Substitutions in a minibinder against a DUF469 protein

The target is a DUF469 domain-containing protein from Betaproteobacteria.

Target sequence: MLTSLSARKLARLNRRQRKKRHVAEFQELGFALSVSFHTPLDEAARDAYFDALIGTVEGLGLAYGGGDTGGFVTVSGRGSVSPAQRDSLLAWLRGWPAVAEARAGDWQDAWYGWN

Starting binder sequence: SLKKDVLFVLKMFMRYLKKNKKFKELYEKVKELYDKIKKLEDDEEIFEALEKYYPKVIKSYEEIKKKYDSDDKTFDFAIDYFIQFIENIRKKFQ

Predicted structure:
């Protein structure tokens, strides 16, 4: 259950509470991904692309929720996505022949949306 | 085609759900829908199957969120992709 916290309530949390609620130094950042293709993909191309996408995401230590044209990227387990991980994923996407454009949104709190 | 697009979206969702045992019941509902749609050819029948299963999928999602107080950072985004896909199909059938 996601719960927004006021600044006053945040200031009162101890370290264990901040870690459990994923706030302050325990905030976890990810990003929204969007992908477009030069032309619509047939079934075989979509399967191959999506399998490769998920393999690449997991190989970078990341997790993905979404589909072929977009979703949300976060790390596997705890922590935030690094700029290096994001940039590696984008570079891989932009090198995939069928992909016309790949974009990462601004860093976004993976639990609460905005901070 | 509608059938091919629906089967692909369901396959992507099942792949996500298969990774964690807590999603097992939801995975099975989505797979049941997948197998049913695979046997259909008519777009209207496919849409009707989607509409029949949509509440079941949403209910299972809500049960998982409640039971586990889930800390899967991507689960809400995975279900949202499915929800938005269904809503786009609904616009086509207006």
């Amino acid at each position: 259950m996601l719960t927004s916290l006021s600044a006053r309530k945040l200031a009162r949390l101890n370290r264990r509470q901040r870690k459990k609620r994923h706030v302050a130094e325990f905030q976890e950042l990810g990003f929204a991904l969007s992908v477009s293709f030069h032309t619509p993909l047939d079934e075989a191309a979509r399967d191959a692309y999506f399998d490769a996408l998920i393999g690449t995401v997991e190989g970078l230590g990341l997790a993905y929720g979404g589909g072929d044209t977009g979703g949300f990227v976060t790390v596997s387990g705890r922590g935030s996505v690094s700029p290096a991980q994001r940039d590696s994923l984008l570079a891989w996407l932009r090198g995939w022949p069928a992909v016309a454009e790949a974009r990462a949104g601004d860093w976004q709190d993976a639990w609460y949306g905005w901070n | 085609s509608l059938k091919k697009d629906v089967l692909f979206v369901l396959k992507m969702f099942m792949r996500y759900l298969k990774k964690n045992k807590k999603f097992k019941e939801l995975y099975e509902k989505v797979k049941e829908l997948y197998d049913k749609i695979k046997k259909l050819e008519d777009d209207e029948e496919i849409f009707e199957a989607l509409e029949k299963y949509y509440p079941k999928v949403i209910k299972s999602y809500e049960e998982i969120k409640k039971k586990y107080d889930s800390d899967d950072k991507t689960f809400d985004f995975a279900i949202d992709y499915f929800i938005q896909f269904i809503e786009n199909i609904r616009k086509k059938f207006q």

All structures and outcomes here are computed rather than measured, so every judgement of binding rests on a predicted interface.

Variant 1. The binder takes lysine in place of Arg15, leucine in place of Lys19 and alanine in place of Ser70. Arg15 lies against target Phe50 and Ile54 and pairs with target Asp51; Lys19, also on helix 1, pairs with target Glu58; and Ser70, in a loop, grazes target Trp111. Predicted affinity is much lower than for the starting design. Lys15 forms salt bridges with target Asp47 and Asp51, while Leu19 and Ala70 make only glancing contact. Losing the nonpolar contacts at 15 and the charge pair at 19 probably contributes.

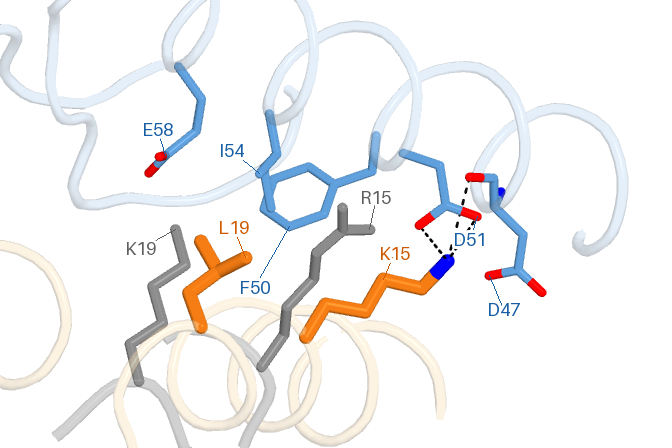
Lysine in place of Arg15 and leucine in place of Lys19 near target Asp47, Phe50, Asp51, Ile54 and Glu58, with old side chains gray, new ones orange and target residues blue. The close-ups each come from a single predicted structure, whose polar contacts are dashed; the text follows the consensus of the predictions, so the two can differ.

Variant 2. Phenylalanine goes in place of Arg15 and aspartate in place of Lys19, the partners of target Asp51 and Glu58. By the model, this variant is far less likely to bind. It has no reliable placement, but both salt bridges become impossible, and Asp19 could repel target Glu58.

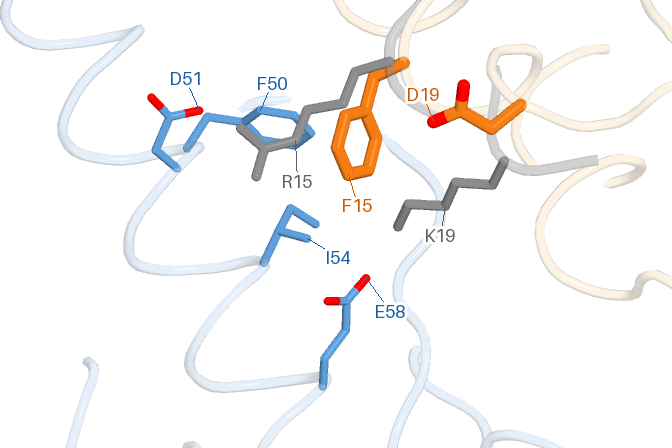
Phenylalanine in place of Arg15 and aspartate in place of Lys19, near target Phe50, Asp51, Ile54 and Glu58.

Variant 3. The substitutions are valine in place of Phe8, which rests against target Arg46 and Asp68, and serine in place of Lys73. From helix 4, Lys73 pairs with target Glu28, hydrogen-bonds to target Thr74 and the Gly77 backbone, and touches target Ala110 and Trp111. The variant underperforms severely in silico. Its position is uncertain; both new side chains may be too short to reach the old partners.

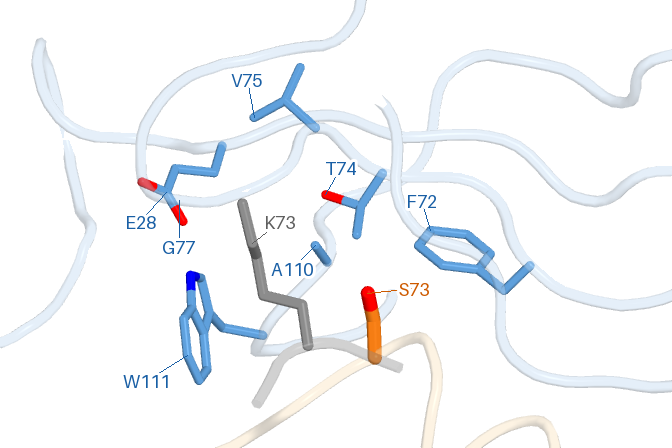
Serine in place of Lys73, laid onto the earlier pose near target Glu28, Thr74, Gly77 and Trp111.

Variant 4. Helix 4 receives tryptophan in place of both Thr74 and Tyr81. Binder Thr74 lies on target Ala63, Tyr64 and Gly65; Tyr81 covers target Gly66 and Gly67 and hydrogen-bonds to target Asp68. Predicted affinity is far lower. No dependable complex emerges, perhaps because two bulky rings cannot fit so close to the target's strand.

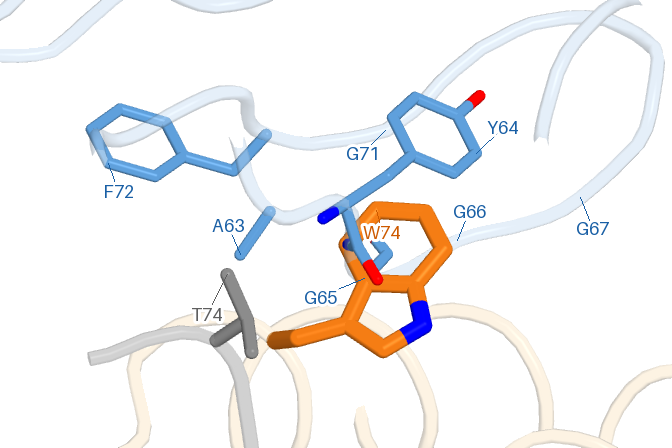
Tryptophan in place of binder Thr74, laid onto the earlier pose near target Ala63, Tyr64 and Gly65.

Variant 5. This variant has arginine in place of Lys4, which brushes target Glu43 and Arg46, and glycine in place of Ala78, which brushes target Gly65 and Gly66. It is much less likely to bind, by the model. Such faint contacts do not explain why it finds no settled position, though glycine could weaken helix 4.

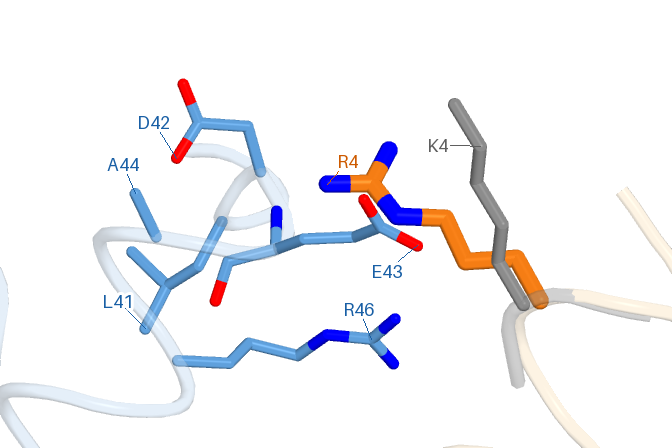
Arginine in place of Lys4, laid onto the earlier pose near target Glu43 and Arg46.

Variant 6. Tyrosine goes in place of Met12, which touches target Phe50, Gly67 and Asp68, and alanine in place of Lys19, the partner of target Glu58. In silico, the pair underperforms by a wide margin. The placement is unreliable. Alanine cannot keep the salt bridge, and a rigid ring at 12 may crowd the interface.

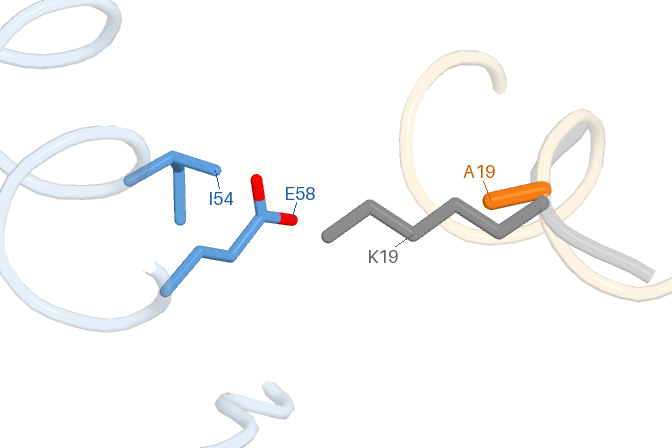
Alanine in place of Lys19, laid onto the earlier pose near target Ile54 and Glu58.

Variant 7. The binder gets asparagine in place of Asp5, which pairs with target Arg46, and glutamate in place of Ala78, beside target Gly65 and Gly66. Predicted affinity is again much lower. The model cannot place the binder with confidence; a lost salt bridge and a charge pushed toward the target's backbone are both plausible causes.

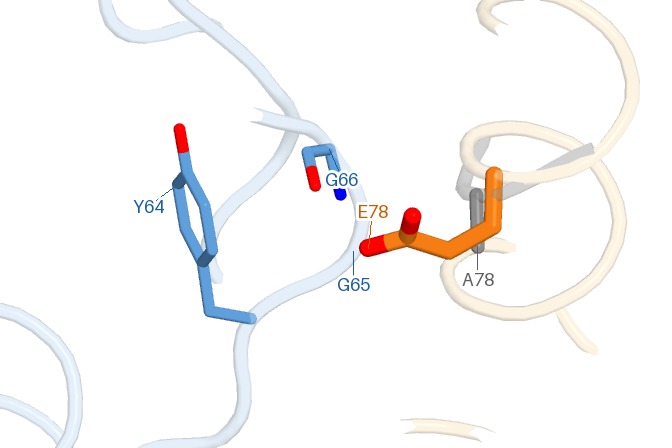
Glutamate in place of Ala78, laid onto the earlier pose near target Tyr64, Gly65 and Gly66.

Variant 8. Serine goes in place of Lys4, at the fringe near target Glu43 and Arg46, and proline in place of binder Thr74, on target Ala63 to Gly65. The variant plainly underperforms in silico. Ser4 hydrogen-bonds to target Glu43, but Pro74 retains only target Ala63. Binder Met12 and Arg15 also stop lying against target Asp68 and Asp51, respectively, so this combination seems to loosen the fit.

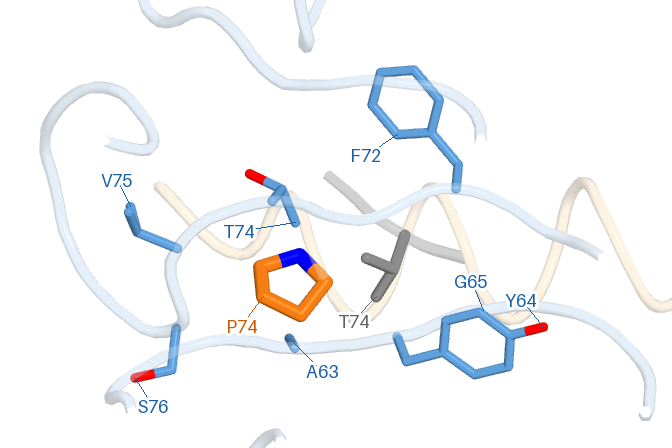
Proline in place of binder Thr74, near target Ala63, Tyr64, Gly65 and Ser76.

Variant 9. Helix 1 takes leucine in place of Asp5 and methionine in place of Phe8. Both old residues meet target Arg46, and Phe8 also touches target Asp68. By the model, binding is far less likely. No clear arrangement is found, possibly because the salt bridge and the flat aromatic surface disappear together.

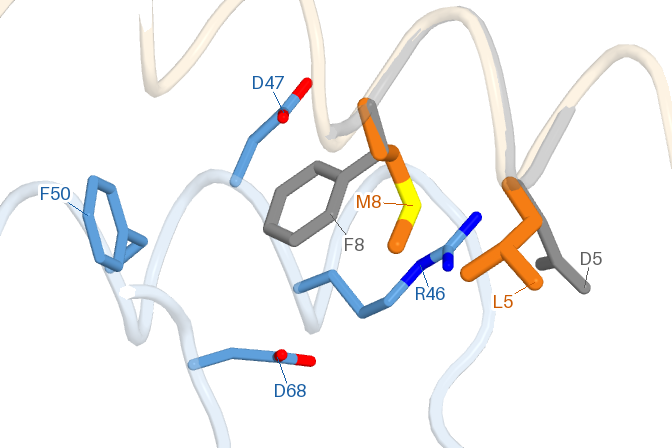
Leucine in place of Asp5 and methionine in place of Phe8, laid onto the earlier pose near target Arg46, Phe50 and Asp68.

Variant 10. Glutamine goes in place of both Lys4, which skims target Glu43 and Arg46, and binder Thr74, which sits on target Ala63 to Gly65. The result is a much lower predicted affinity. The geometry is uncertain, but a longer polar side chain at 74 may fit poorly against the strand.

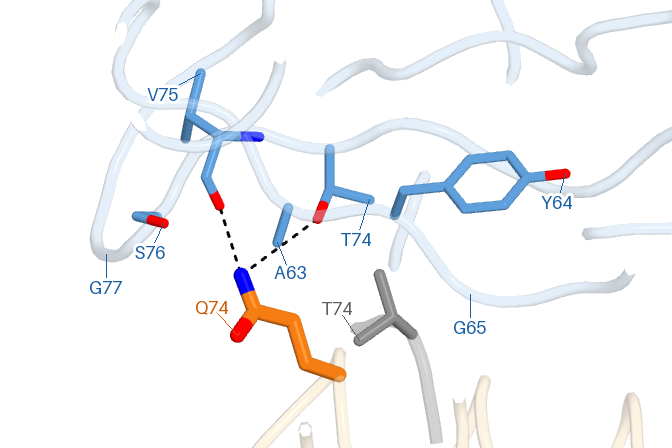
Glutamine in place of binder Thr74, near target Ala63, Tyr64, Gly65 and Ser76.

Variant 11. The substitutions are methionine in place of Lys73, the partner of target Glu28, and isoleucine in place of Phe77, which touches target Gly65 and Phe72. This variant underperforms heavily in silico. It lacks a trustworthy position. Methionine approaches lysine's length but has no amino group, so the lost salt bridge and hydrogen bonds are likely contributors.

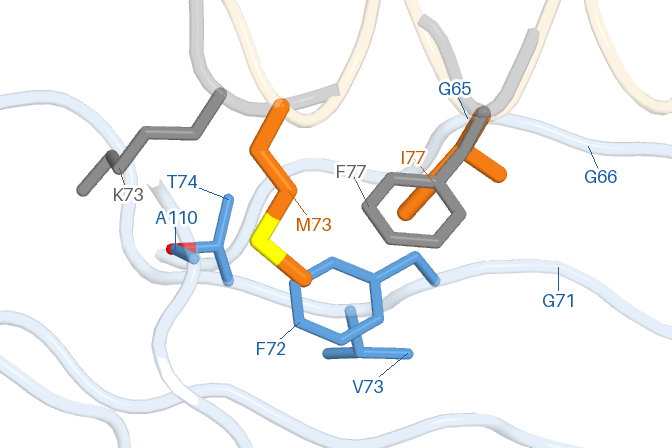
Methionine in place of Lys73 and isoleucine in place of Phe77, laid onto the earlier pose near target Gly65, Phe72 and Thr74.

Variant 12. Tyrosine goes in place of Lys4, Lys11 and Met12. Lys4 grazes target Glu43 and Arg46, Lys11 pairs with target Asp47, and Met12 touches target Phe50, Gly67 and Asp68. The model finds it far less likely to bind. Its placement is unresolved, but another salt bridge is removed, and position 12 again carries a ring that may be too large.

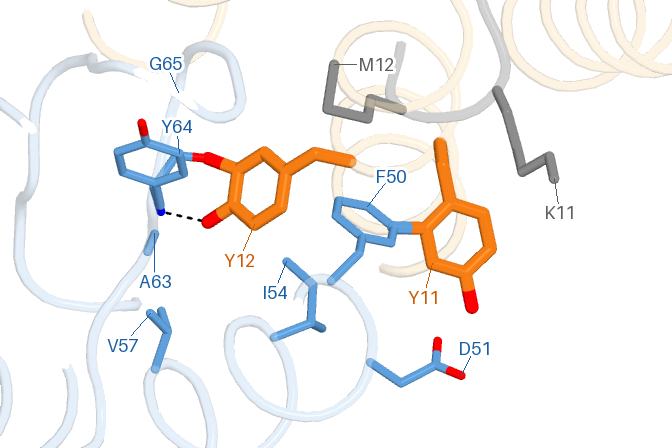
Tyrosine in place of Lys11 and Met12, near target Phe50, Asp51, Ile54 and Tyr64.

Variant 13. The binder takes tyrosine in place of Arg15, proline in place of Thr74 and valine in place of Phe77. These residues touch, respectively, target Phe50, Asp51 and Ile54; target Ala63 to Gly65; and target Gly65 and Phe72. Predicted affinity is far higher, and all three substitutions carry forward into the best design so far. The binder shifts: Tyr15 lies against target Ile54 and hydrogen-bonds to target Glu58, Pro74 meets target Ala63 and Ser76, and Val77 keeps target Phe72. Binder Phe8 gains target Tyr49 and Lys4 gains target Arg46, although binder Asp5 now nears the like-charged target Asp68. Smaller residues on helix 4 may permit this reseating. Pro74 also appears in the weaker variant 8, so the combination probably matters.

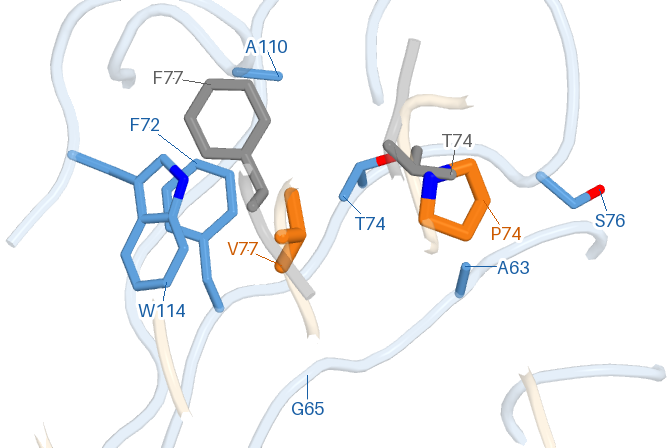
Proline in place of binder Thr74 and valine in place of Phe77, with the old binder laid onto the new pose near target Ala63, Phe72 and Ser76.

Variant 14. Tryptophan goes in place of Phe8, serine in place of Asp71 and isoleucine in place of Val77. Phe8 now touches target Arg46, Tyr49, Phe50, Gly67 and Asp68; Asp71, in a loop, hydrogen-bonds to target His22 and touches target Trp111; Val77 meets target Phe72. The variant plainly underperforms the best design so far in silico. Trp8 adds target Leu53 and backbone hydrogen bonds to target Gly66 and Gly67, and Ile77 also touches more of the target, but Ser71 loses the bond to target His22. That loss, or crowding, may outweigh the added contact.

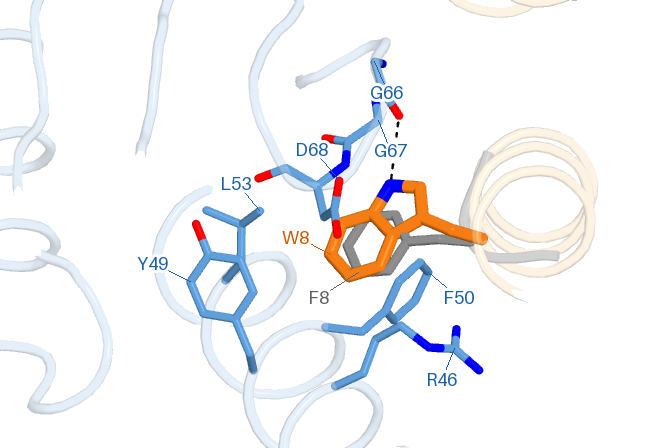
Tryptophan in place of Phe8, near target Arg46, Tyr49, Phe50, Leu53 and Gly67.

Variant 15. This variant has isoleucine in place of Lys11, which pairs with target Asp47 and touches target Phe50, and tyrosine in place of Lys73, which pairs with target Glu28 and bonds to the backbone of target Gly77 and Gly79. Binding is much less likely, by the model. The binder sits differently, and neither new residue keeps a consistent contact, suggesting that one or both lysines help fix its orientation.

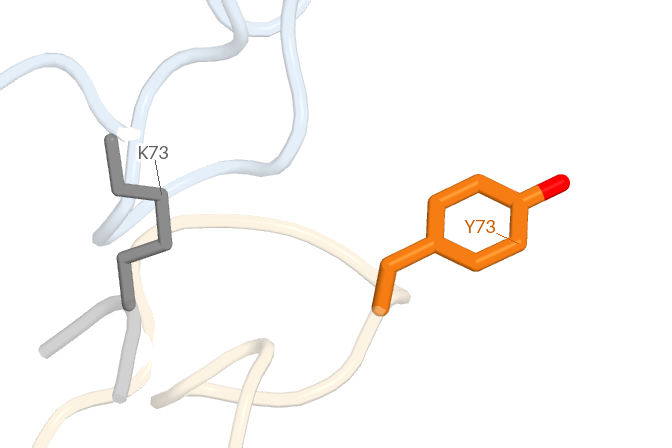
Tyrosine in place of Lys73, with the old binder laid onto the new pose and no target residue near enough to draw.

Variant 16. Valine goes in place of Met12, now against target Phe50, Ile54 and Tyr64, and asparagine in place of Asp80, which touches target Met1 and Trp114 and bonds to the Met1 backbone. Predicted affinity is clearly higher, and both substitutions join the best design so far. Val12 keeps target Phe50 and Tyr64, and Asn80 keeps target Trp114. Binder Tyr81 gains target Trp114, while Lys73 settles against target Glu28 and away from the like-charged target Arg78. A compact residue at 12 or a neutral one at 80 may ease the fit.

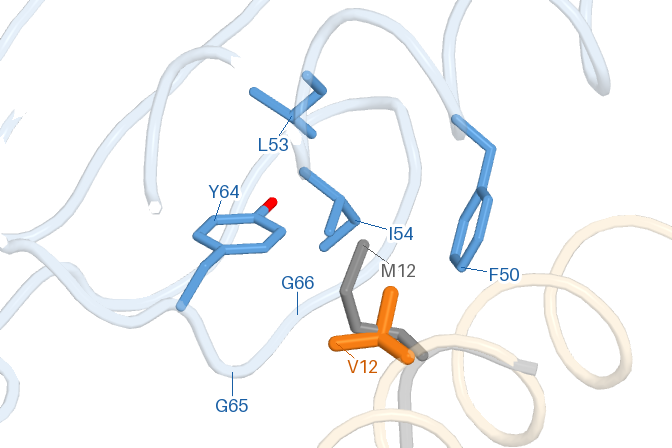
Valine in place of Met12, near target Phe50, Ile54 and Tyr64.

Variant 17. The binder gets tryptophan in place of Val12, leucine in place of Asp71 and serine in place of Lys73. These residues engage, respectively, target Phe50 and Tyr64; target His22 and Trp111; and target Glu28 and the Gly77 and Gly79 backbone. In silico it underperforms the best design so far drastically. No credible complex emerges. Bulk at 12 and the loss of polar anchors at 71 and 73 could each contribute.

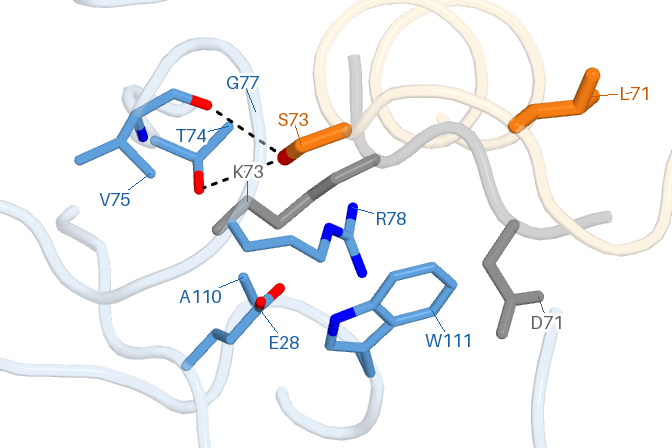
Leucine in place of Asp71 and serine in place of Lys73, near target Glu28, Thr74, Gly77 and Trp111.

Variant 18. Isoleucine goes in place of Lys22, alanine in place of Leu50 and tyrosine in place of Asp76. The first two, on helices 2 and 3, have no lasting target contact, while Asp76 touches target Trp111. Predicted affinity is essentially unchanged, and the substitutions are not kept. Ile22 and Ala50 stay out of the interface. Tyr76 touches target Leu2 and Trp111 and hydrogen-bonds to their backbones, apparently without net benefit.

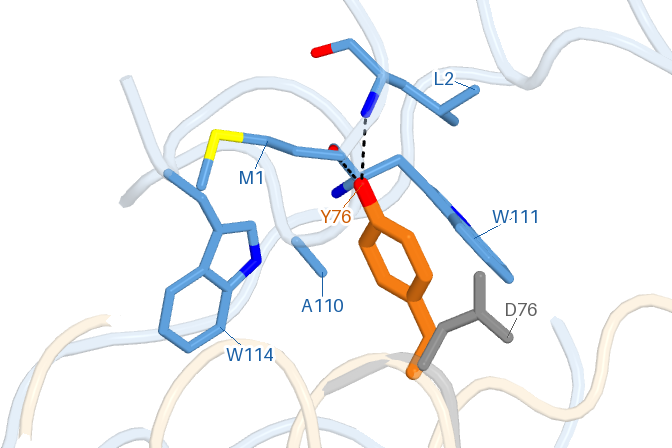
Tyrosine in place of Asp76, near target Met1, Leu2, Trp111 and Trp114.

The overall best is variant 16, which carries Val12, Tyr15, Pro74, Val77 and Asn80. It far outperforms the starting design in silico, and its interface is predicted with confidence.

Final binder sequence: SLKKDVLFVLKVFMYYLKKNKKFKELYEKVKELYDKIKKLEDDEEIFEALEKYYPKVIKSYEEIKKKYDSDDKPFDVAINYFIQFIENIRKKFQ

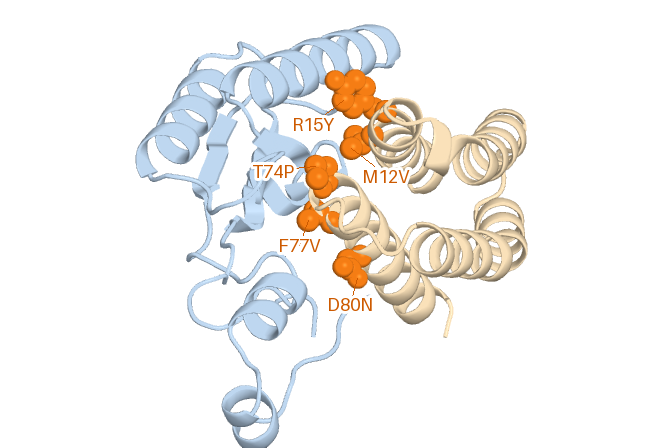
The final complex, with the target pale blue, the binder pale orange and the side chains that differ from the start as orange spheres.

The predictions favor a binder that engages this target through helices 1 and 4, though every variant combines substitutions, so individual preferences remain inferences. On helix 1, they favor phenylalanine at 8 against target Tyr49 and Phe50, and a compact nonpolar residue at 12 against target Phe50 and Tyr64. Tyrosine at 15 offers both a ring for target Ile54 and a hydroxyl for target Glu58, while Tyr16 bonds to the backbone of target Tyr64. Lysines at 11 and 19 match target Asp47 and Glu58.

On and just before helix 4, the predictions favor a hydrogen-bonding aspartate at 71 for target His22 and a lysine at 73 for target Glu28 and the nearby backbone. Small residues at 74 and 77, proline and valine together with Tyr15, suit target Ala63 and Phe72. Neutral Asn80 and aromatic Tyr81 meet target Trp114, with Tyr81 also covering the target's glycine-rich stretch.

The predictions disfavor aromatic rings at 12, long or bulky side chains at 74, and removal of the charges at 11, 19, 71 or 73. Extra contact alone does not raise predicted affinity; side chains that fit the available space and preserve the polar pairings fare best.